Side-chain replacements in a minibinder against a Vibrio ABM domain-containing protein

The target is an ABM domain-containing protein from Vibrio.

Target sequence: METVIETVQFRLTAGTTEQDAIAAAKQSQTFVKNLPGFLYRSLSHEATDDVWTDIIYWRSMDDAKQAGKQIKQAIEFQPLLSMIDCESFELKHHNLKMCSELEK

Starting minibinder sequence: MSEEERERKRREQRREVEALRREIERMIQEGRESIPALQRLYRRMERLQGRIWEVAPGHEDNPELWRVLLGLQNAMRLVRLRIAAIRRARQ

The two are predicted to dock like this:
């Protein structure tokens, strides 16, 4: 099993509101939800450092890499990508070692 | 293409993006922005985006490629926002 967790951290460009970012993320999800290997996604905001974290679970590293190729060209992603401050951007891939379901 | 050539092209493209952003900032600062001028800059950015894609196959997890792409997207958004602001001011 090679489930991969992709983490993207960033700050928003100046003048971009939280509502703008949430709407853009929802638009990008219309594309991501259909990508091969997509499992789960969450977007969160940490207020002290004003950092957003986009976490995506992929079935494999290959699926994550193929998704990255398509995301860069997807019109559905352009709004979100345009809101990411390029100097703050960090991307990492992690091998999943343990996961539990969230309590409802 | 060798990895050294790819790295050189990425640095060159990063400089192009920075130059385009500075040009936009100078235009705004000097009061010289116009919709035609901003649209010309936008088309230059679209052409640069195309060139970035021509030399980037198979390296989608490269952080420097992402930074160049995002920087270009930031600049393109700035231009769209300035055009919208000019149109609002003319109403």
């Amino acid at each position: 099993m090679e489930t991969v967790i992709e983490t993207v951290q960033f700050r928003l460009t100046a003048g971009t509101t939280e509502q703008d970012a949430i709407a853009a993320a929802k638009q990008s999800q219309t594309f991501v939800k259909n990508l091969p290997g997509f499992l789960y996604r969450s977007l969160s905001h940490e207020a002290t450092d004003d950092v957003w974290t986009d976490i995506i679970y992929w079935r494999s590293m290959d699926d994550a890499k193929q998704a990255g190729k398509q995301i860069k060209q997807a019109i559905e992603f352009q709004p979100l990508l345009s809101m990411i401050d390029c100097e703050s951007f960090e991307l990492k891939h992690h091998n999943l070692k343990m996961c539990s379901e969230l309590e409802k | 293409m060798s990895e050294e050539e790819r790295e050189r092209k990425r640095r060159e493209q990063r400089r192009e993006v920075e130059a385009l952003r500075r040009e936009i900032e100078r235009m705004i600062q000097e009061g010289r922005e116009s919709i035609p001028a901003l649209q010309r800059l936008y088309r230059r950015m679209e052409r640069l985006q195309g060139r970035i894609w021509e030399v980037a196959p198979g390296h989608e997890d490269n952080p420097e490629l992402w930074r160049v792409l995002l920087g270009l997207q930031n600049a393109m958004r700035l231009v769209r926002l300035r055009i919208a602001a000019i149109r609002r001011a003319r109403q």

All structures and binding outcomes described here come from computation rather than measurement.

The replacement A56M, in the binder's second helix, is predicted to stabilize the complex relative to the starting design. Ala56 has no consistent contact with the target, whereas methionine reaches target Lys72. Lysine carries its charge at the end of a hydrocarbon stem, and covering that stem with a flexible, nonpolar side chain may account for the gain. Elsewhere, binder Arg67 meets target Phe89, while binder Glu60 loses a backbone hydrogen bond to Lys72, and binder Trp66 and Arg77 part from target Leu91 and Met83, respectively. This variant becomes the template, the best design so far, on which a new replacement is made and against which it is judged.

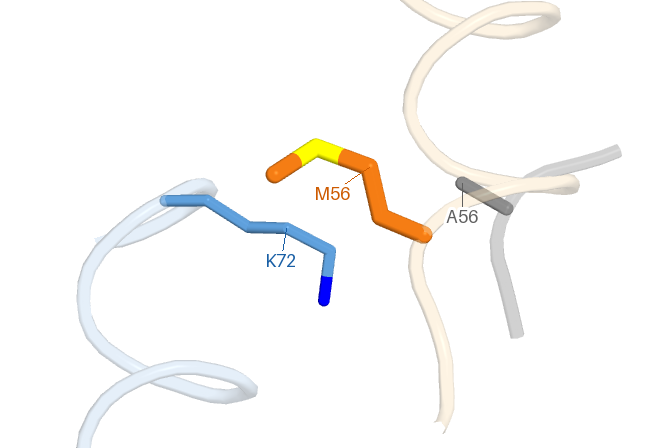
A56M beside target Lys72, with the old side chain in gray, the new one in orange and the target residue in blue. Each close-up shows one of several predicted models, with close polar atoms joined by dashes; the discussion ignores those that don't recur across predictions.

With D61N, in the loop between the binder's second and third helices, predicted affinity decreases sharply. Asp61 only grazes target Met61, Lys65, Leu91 and His93, yet with asparagine the binder cannot be placed reliably on the target. The two side chains are nearly the same size, which suggests that the negative charge matters, perhaps through attraction to Lys65. The template is unchanged.

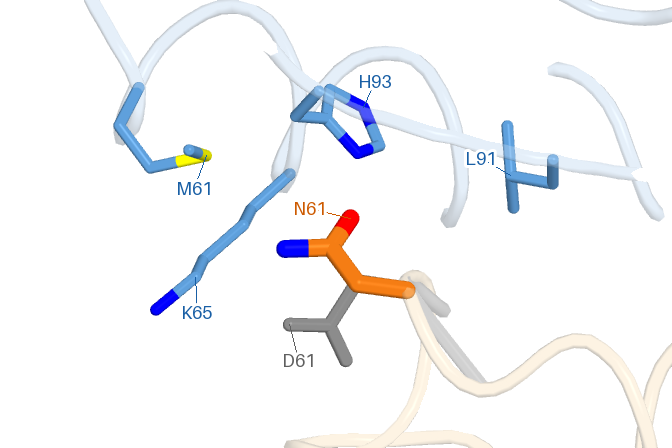
D61N with target Met61, Lys65, Leu91 and His93.

D61E, at the same loop position, is predicted to strengthen binding. Glutamate keeps the charge and extends it by one methylene group. Its own contacts remain marginal, with target Lys65, Leu91 and His93, but the binder's third helix gains contacts: Trp66 with target Gly68, Asn74 with target Thr13, and Arg77 with target Met83. The longer acid may preserve an electrostatic attraction while letting that helix settle more closely. D61E joins A56M in the template.

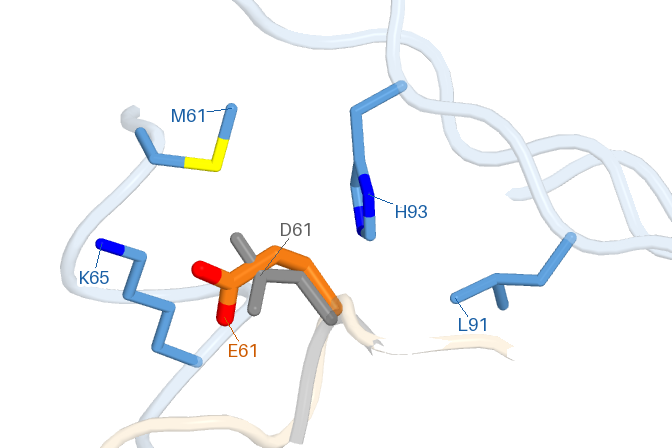
D61E near target Met61, Lys65, Leu91 and His93.

When P57D is introduced earlier in that loop, the modelled interaction gets much stronger. Pro57 merely brushes target Lys69, whereas aspartate forms a salt bridge with target Lys72. Binder Glu60 now also lies against Lys72 and pairs with its charge, and binder Pro63 meets target Phe89. The contact of binder Trp66 with target Gly68 is lost, as is a hydrogen bond from binder Arg80 to target Ser82. The likely benefit is a polar cradle for the tip of Lys72, although removing proline may also free the loop to fit better. P57D is carried into the template.

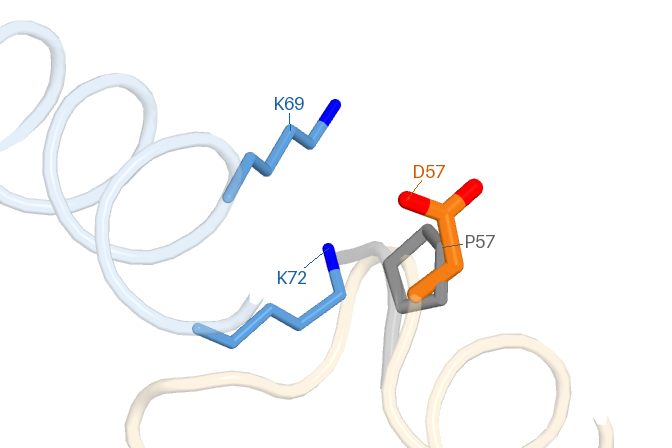
P57D with target Lys69 and Lys72.

Q73A, in the binder's third helix, leaves predicted affinity about the same. Glutamine rests against target Leu81 and Ser82, and alanine retains only the contact with Ser82. The outer part of the glutamine therefore seems to contribute little, even though it lies in the interface. The template keeps Gln73.

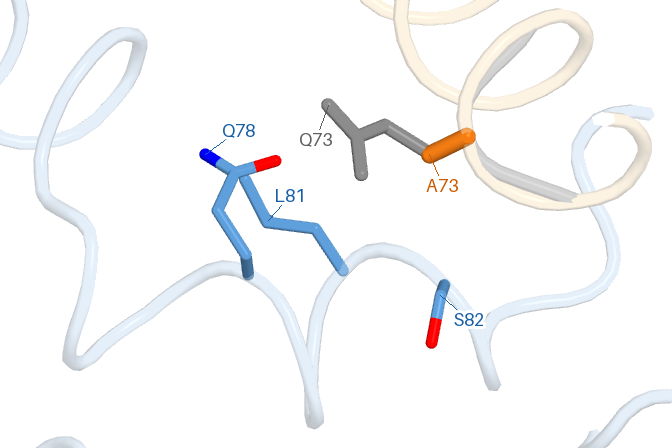
Q73A opposite target Gln78, Leu81 and Ser82.

The loop replacement E60W is predicted to destabilize the complex severely. Glu60 lies along target Gly68, Lys69 and Lys72 and makes a salt bridge with the last of these. Tryptophan still covers Gly68 and Lys69 but gives up Lys72. The binder's second helix also loses contacts: Met56 leaves Lys72, and Trp53 loses both its hydrogen bond to the Lys72 backbone and its contact with target Gln73. A bulky, neutral ring appears to be a poor substitute for a carboxylate beside these lysines, and it may displace its neighbors as well. Glu60 stays.

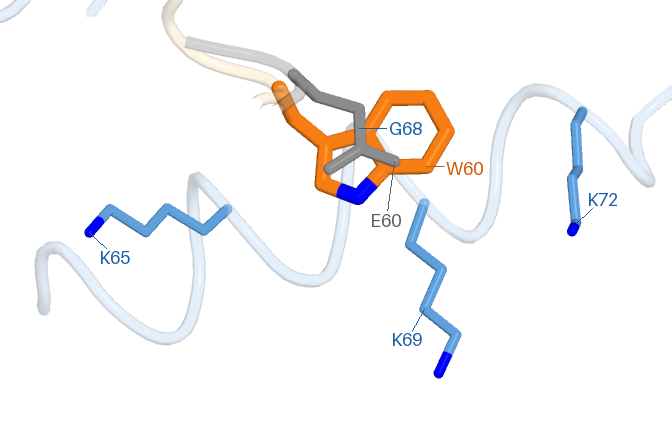
E60W alongside target Lys65, Gly68, Lys69 and Lys72.

The variant with Q49Y, in the second helix, scores below the template. Gln49 has no persistent partner on the target, while tyrosine makes a hydrogen bond to the backbone of target Lys72. At the same time, binder Trp66 loses contact with target Ile71. A new hydrogen bond need not be a net gain, since its partners must first shed water, and here it may not repay the cost of accommodating the ring. The replacement is set aside.

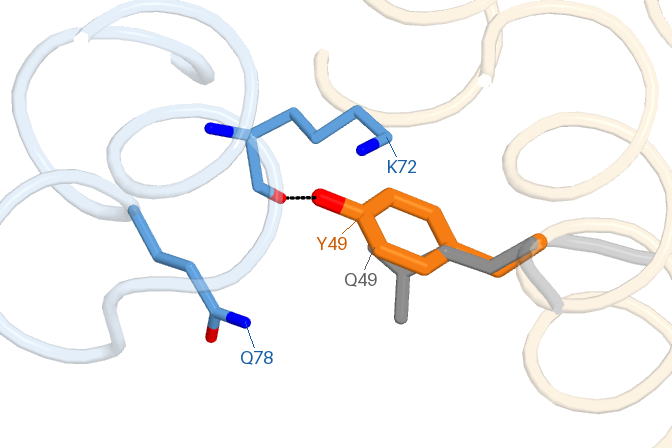
Q49Y with target Lys72 and Gln78.

L70V, in the third helix, makes no appreciable difference to the modelled interaction. Leucine sits on a hydrophobic patch formed by target Leu81, Ile84, Cys86 and Phe89. The shorter valine reaches only Ile84 and Cys86, and binder Gln73 picks up a contact with target Gln78. Partial coverage by a nonpolar side chain seems sufficient at this position, but it brings no advantage, and Leu70 is retained.

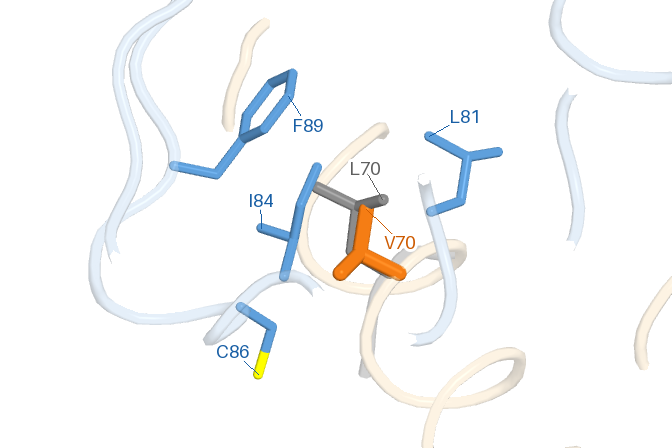
L70V against target Leu81, Ile84, Cys86 and Phe89.

Near the start of the third helix, P63L scores about level with the template. Proline touches target Phe89, and leucine keeps that contact while extending to the adjacent target Glu90. Binder Trp66 meanwhile separates from target Ile71. The gain and the loss may offset each other, or both may be minor. The template remains as it is.

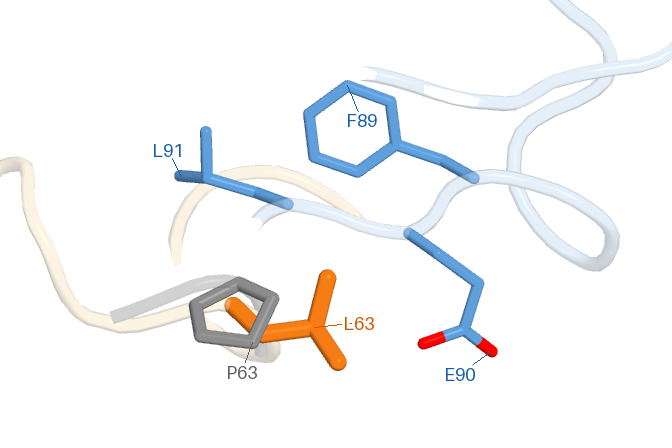
P63L beside target Phe89, Glu90 and Leu91.

P63I is predicted neither to strengthen nor to weaken binding appreciably. Isoleucine preserves the proline's contact with target Phe89 and adds target Leu91, and binder Trp66 again loses target Ile71. Proline, leucine and isoleucine all offer a nonpolar surface to Phe89, and reaching farther onto the target's strand apparently adds little overall. Pro63 is kept.

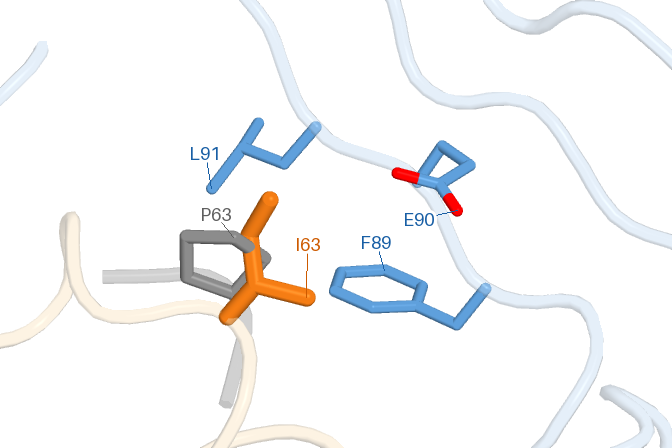
P63I beside target Phe89, Glu90 and Leu91.

With L69S, in the third helix, predicted affinity is essentially unchanged. Leu69 leans on target Lys72, whereas serine makes no lasting contact, and the contact of binder Trp66 with target Ile71 also disappears. The leucine seems dispensable, possibly because binder Trp53, Met56 and Trp66 already flank the same lysine. The variant is not carried forward.

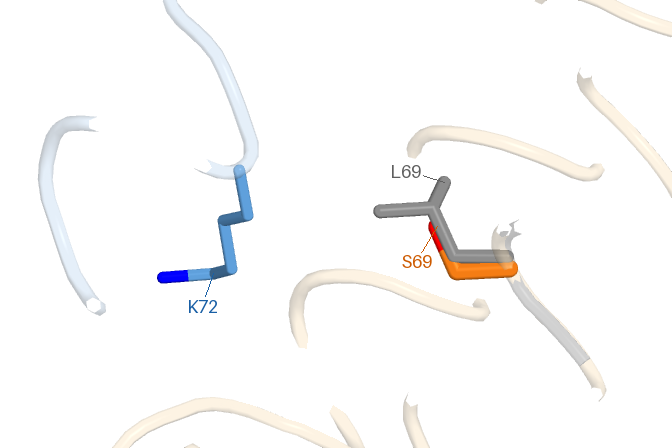
L69S next to target Lys72.

The loop replacement E61I is predicted to weaken binding greatly. Glu61 makes only glancing contact with target Met61, Lys65, Leu91 and His93. With isoleucine, the binder adopts a different placement, in which the new side chain touches target Cys86. That contact belongs to a rearranged complex and cannot be read as an addition to the old interface. Together with the asparagine result, this suggests that an acid at position 61 helps to orient the binder, since charges can act without close packing. Glu61 remains in the template.

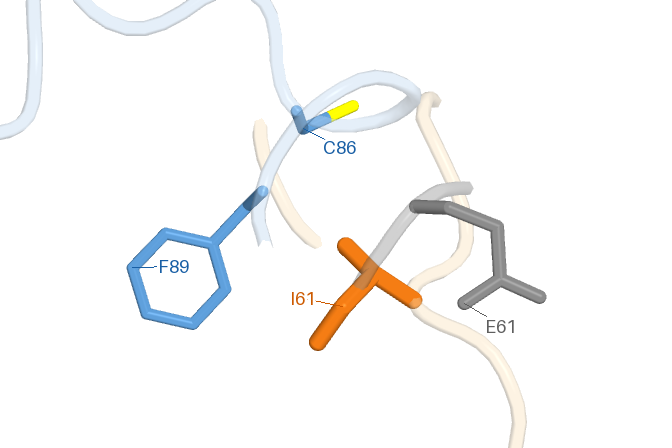
E61I with target Cys86 and Phe89, the old binder superimposed on the new pose.

W53V, in the second helix, leaves the predicted stability of the complex about where it is. Trp53 lies against target Lys72 and Gln73 and forms a hydrogen bond to the Lys72 backbone. The valine side chain cannot make that bond, but it still touches both residues. Neither the large ring nor its hydrogen bond appears essential. With nothing gained, the template keeps Trp53.

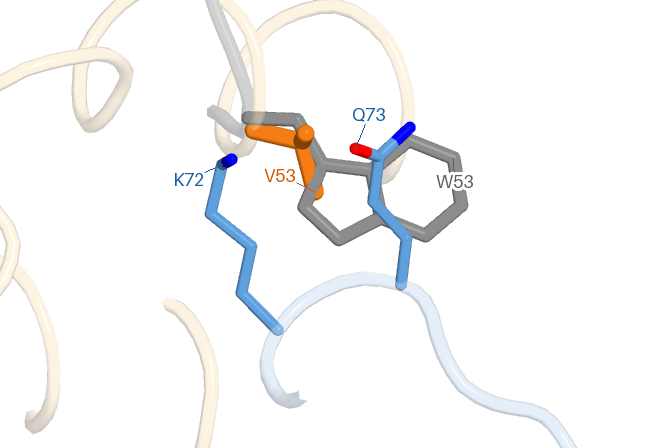
W53V with target Lys72 and Gln73.

The W53I variant scores on a par with the template. Isoleucine maintains the contacts with target Lys72 and Gln73 without the tryptophan's hydrogen bond. A salt bridge also appears between binder Arg14 and target Glu87, with no evident net benefit. The result supports the view that position 53 can supply its contact through nonpolar side chains of quite different sizes. This replacement is not adopted.

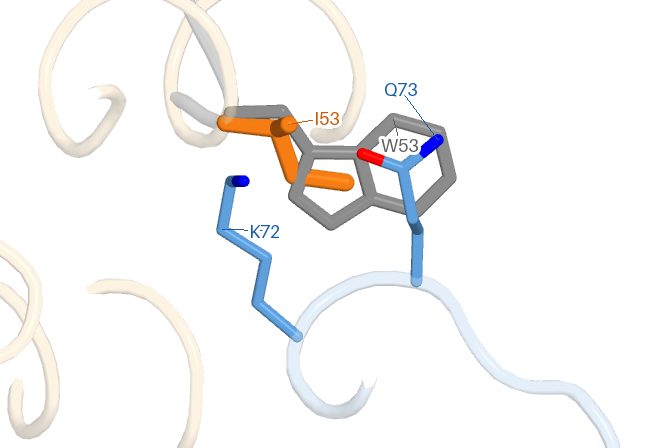
W53I with target Lys72 and Gln73.

With G71Y, in the third helix, the modelled interaction gets much weaker. Gly71 scarcely reaches target Cys86, whereas tyrosine rests against it, and binder Arg21 gains a salt bridge with target Glu87. In the loop, however, binder Glu60 loses its close contacts with target Gly68, Lys69 and Lys72. A plausible reading is that glycine lets the helix approach closely, while a large ring acts as a wedge and shifts the loop. The template retains Gly71.

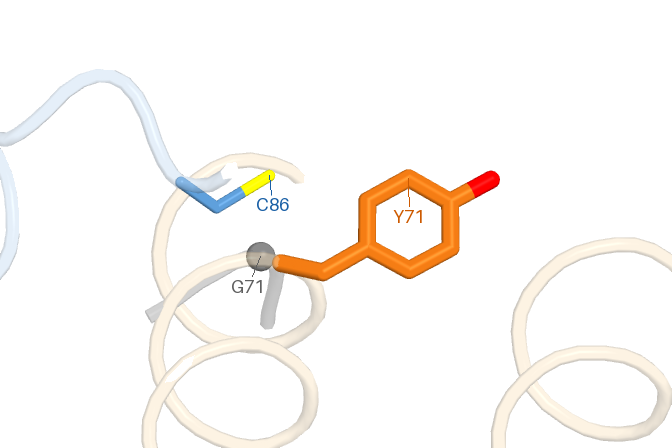
G71Y facing target Cys86.

L69E is predicted to destabilize the complex. Where the third-helix leucine lies against target Lys72, glutamate hardly makes contact. Other binder residues also loosen their hold on that lysine: Asp57 loses its salt bridge, Glu60 its close contact, and Trp53 its hydrogen bond to the backbone. Because serine is tolerated here, removal of the leucine is unlikely to be the cause. More probably, an additional carboxylate disturbs the acids already arranged around Lys72. Leu69 stays.

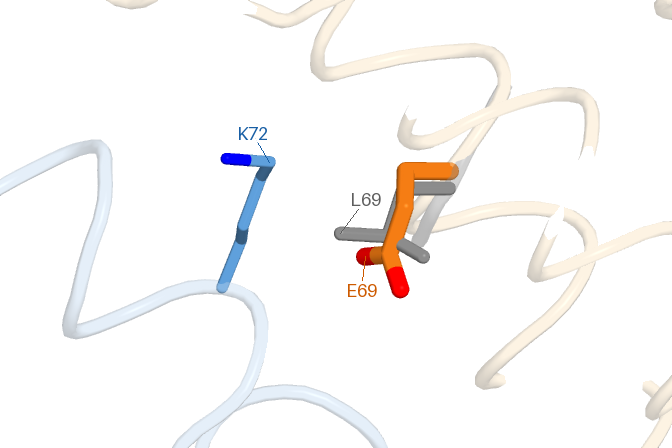
L69E next to target Lys72.

With Q49E, in the second helix, predicted affinity decreases. Glutamine has no regular contact, and glutamate only skims target Gln78, but the neighboring binder residues rearrange. Trp53 gains target Ile71 while losing target Gln73 and its hydrogen bond to the backbone of target Lys72. Met56 leaves Lys72, and Asp57 gains a salt bridge with target Lys69. The added charge may shift how this helix sits, although the contacts show no single cause shared with the tyrosine variant. Gln49 is kept.

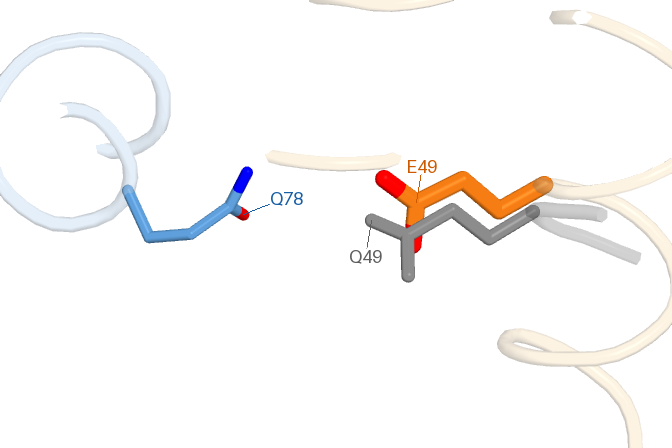
Q49E near target Gln78.

The loop replacement D57Q has little effect on predicted affinity. The salt bridge from aspartate to target Lys72 becomes a hydrogen bond from glutamine to the same residue. A formal charge thus seems unnecessary at position 57, and the large gain from P57D more likely reflects a polar partner for Lys72, release from proline's backbone constraint, or both. The template keeps Asp57.

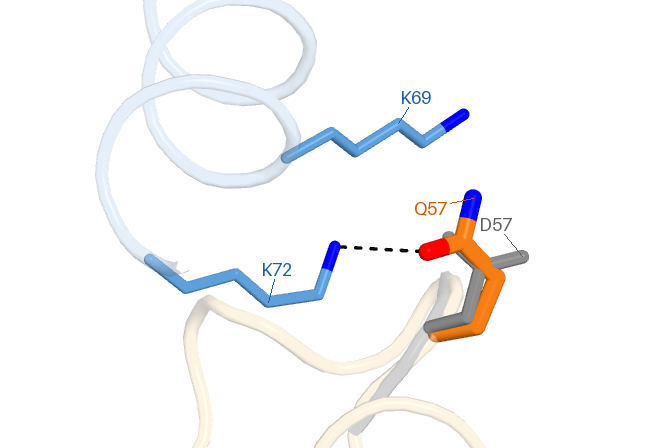
D57Q with target Lys69 and Lys72.

The best design overall is A56M+P57D+D61E. It scores far above the starting design, and its interface is predicted with confidence.

Final minibinder sequence: MSEEERERKRREQRREVEALRREIERMIQEGRESIPALQRLYRRMERLQGRIWEVMDGHEENPELWRVLLGLQNAMRLVRLRIAAIRRARQ

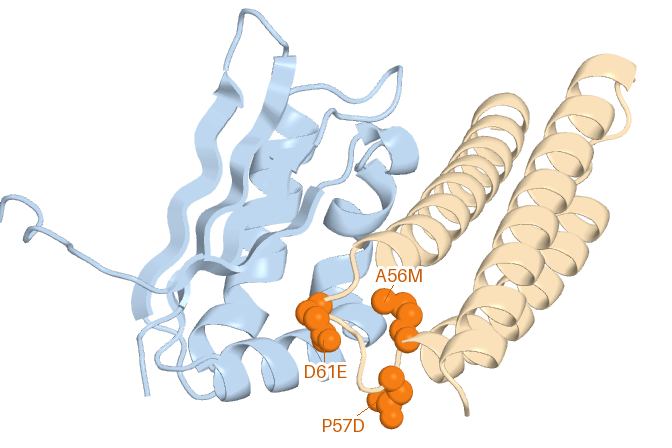
The whole final complex, with the target in pale blue, the binder in pale orange and the side chains changed by A56M+P57D+D61E as orange spheres.

The predictions favor a binder that surrounds target Lys72 with both nonpolar and polar groups. On the binder, this means methionine at 56, a nonpolar side chain at 53 (tryptophan, valine and isoleucine serve about equally), a hydrogen-bond acceptor such as aspartate or glutamine at 57, and glutamate at 60. They also favor an acid at 61, glutamate over aspartate, despite its sparse contacts.

The binder's third helix supplies the rest of the modelled interface. Trp66 spans target Ile71, Lys72, Leu81 and Phe89, and Leu70 covers the hydrophobic patch around target Ile84 and Cys86. Binder Arg67 bonds to the backbone of target Phe89 and pairs with target Glu90, Asn74 bonds to the backbone of target Ser82 and Ile84, and Arg77 bonds to target Thr16. No variant replaces binder Trp66, Arg67, Asn74 or Arg77, so their importance is inferred from the structure alone. Binder positions 63 and 70 accept the other aliphatic side chains tried, while 69 accepts serine and 73 alanine, each as a single replacement.

The predictions disfavor a neutral residue at binder position 61, a bulky ring in place of Glu60 or Gly71, tyrosine at 49, and an extra acid at 49 or 69. They favor keeping the interface's negative charge in the loop, with enough room at position 71 for the third helix to lie close to the target.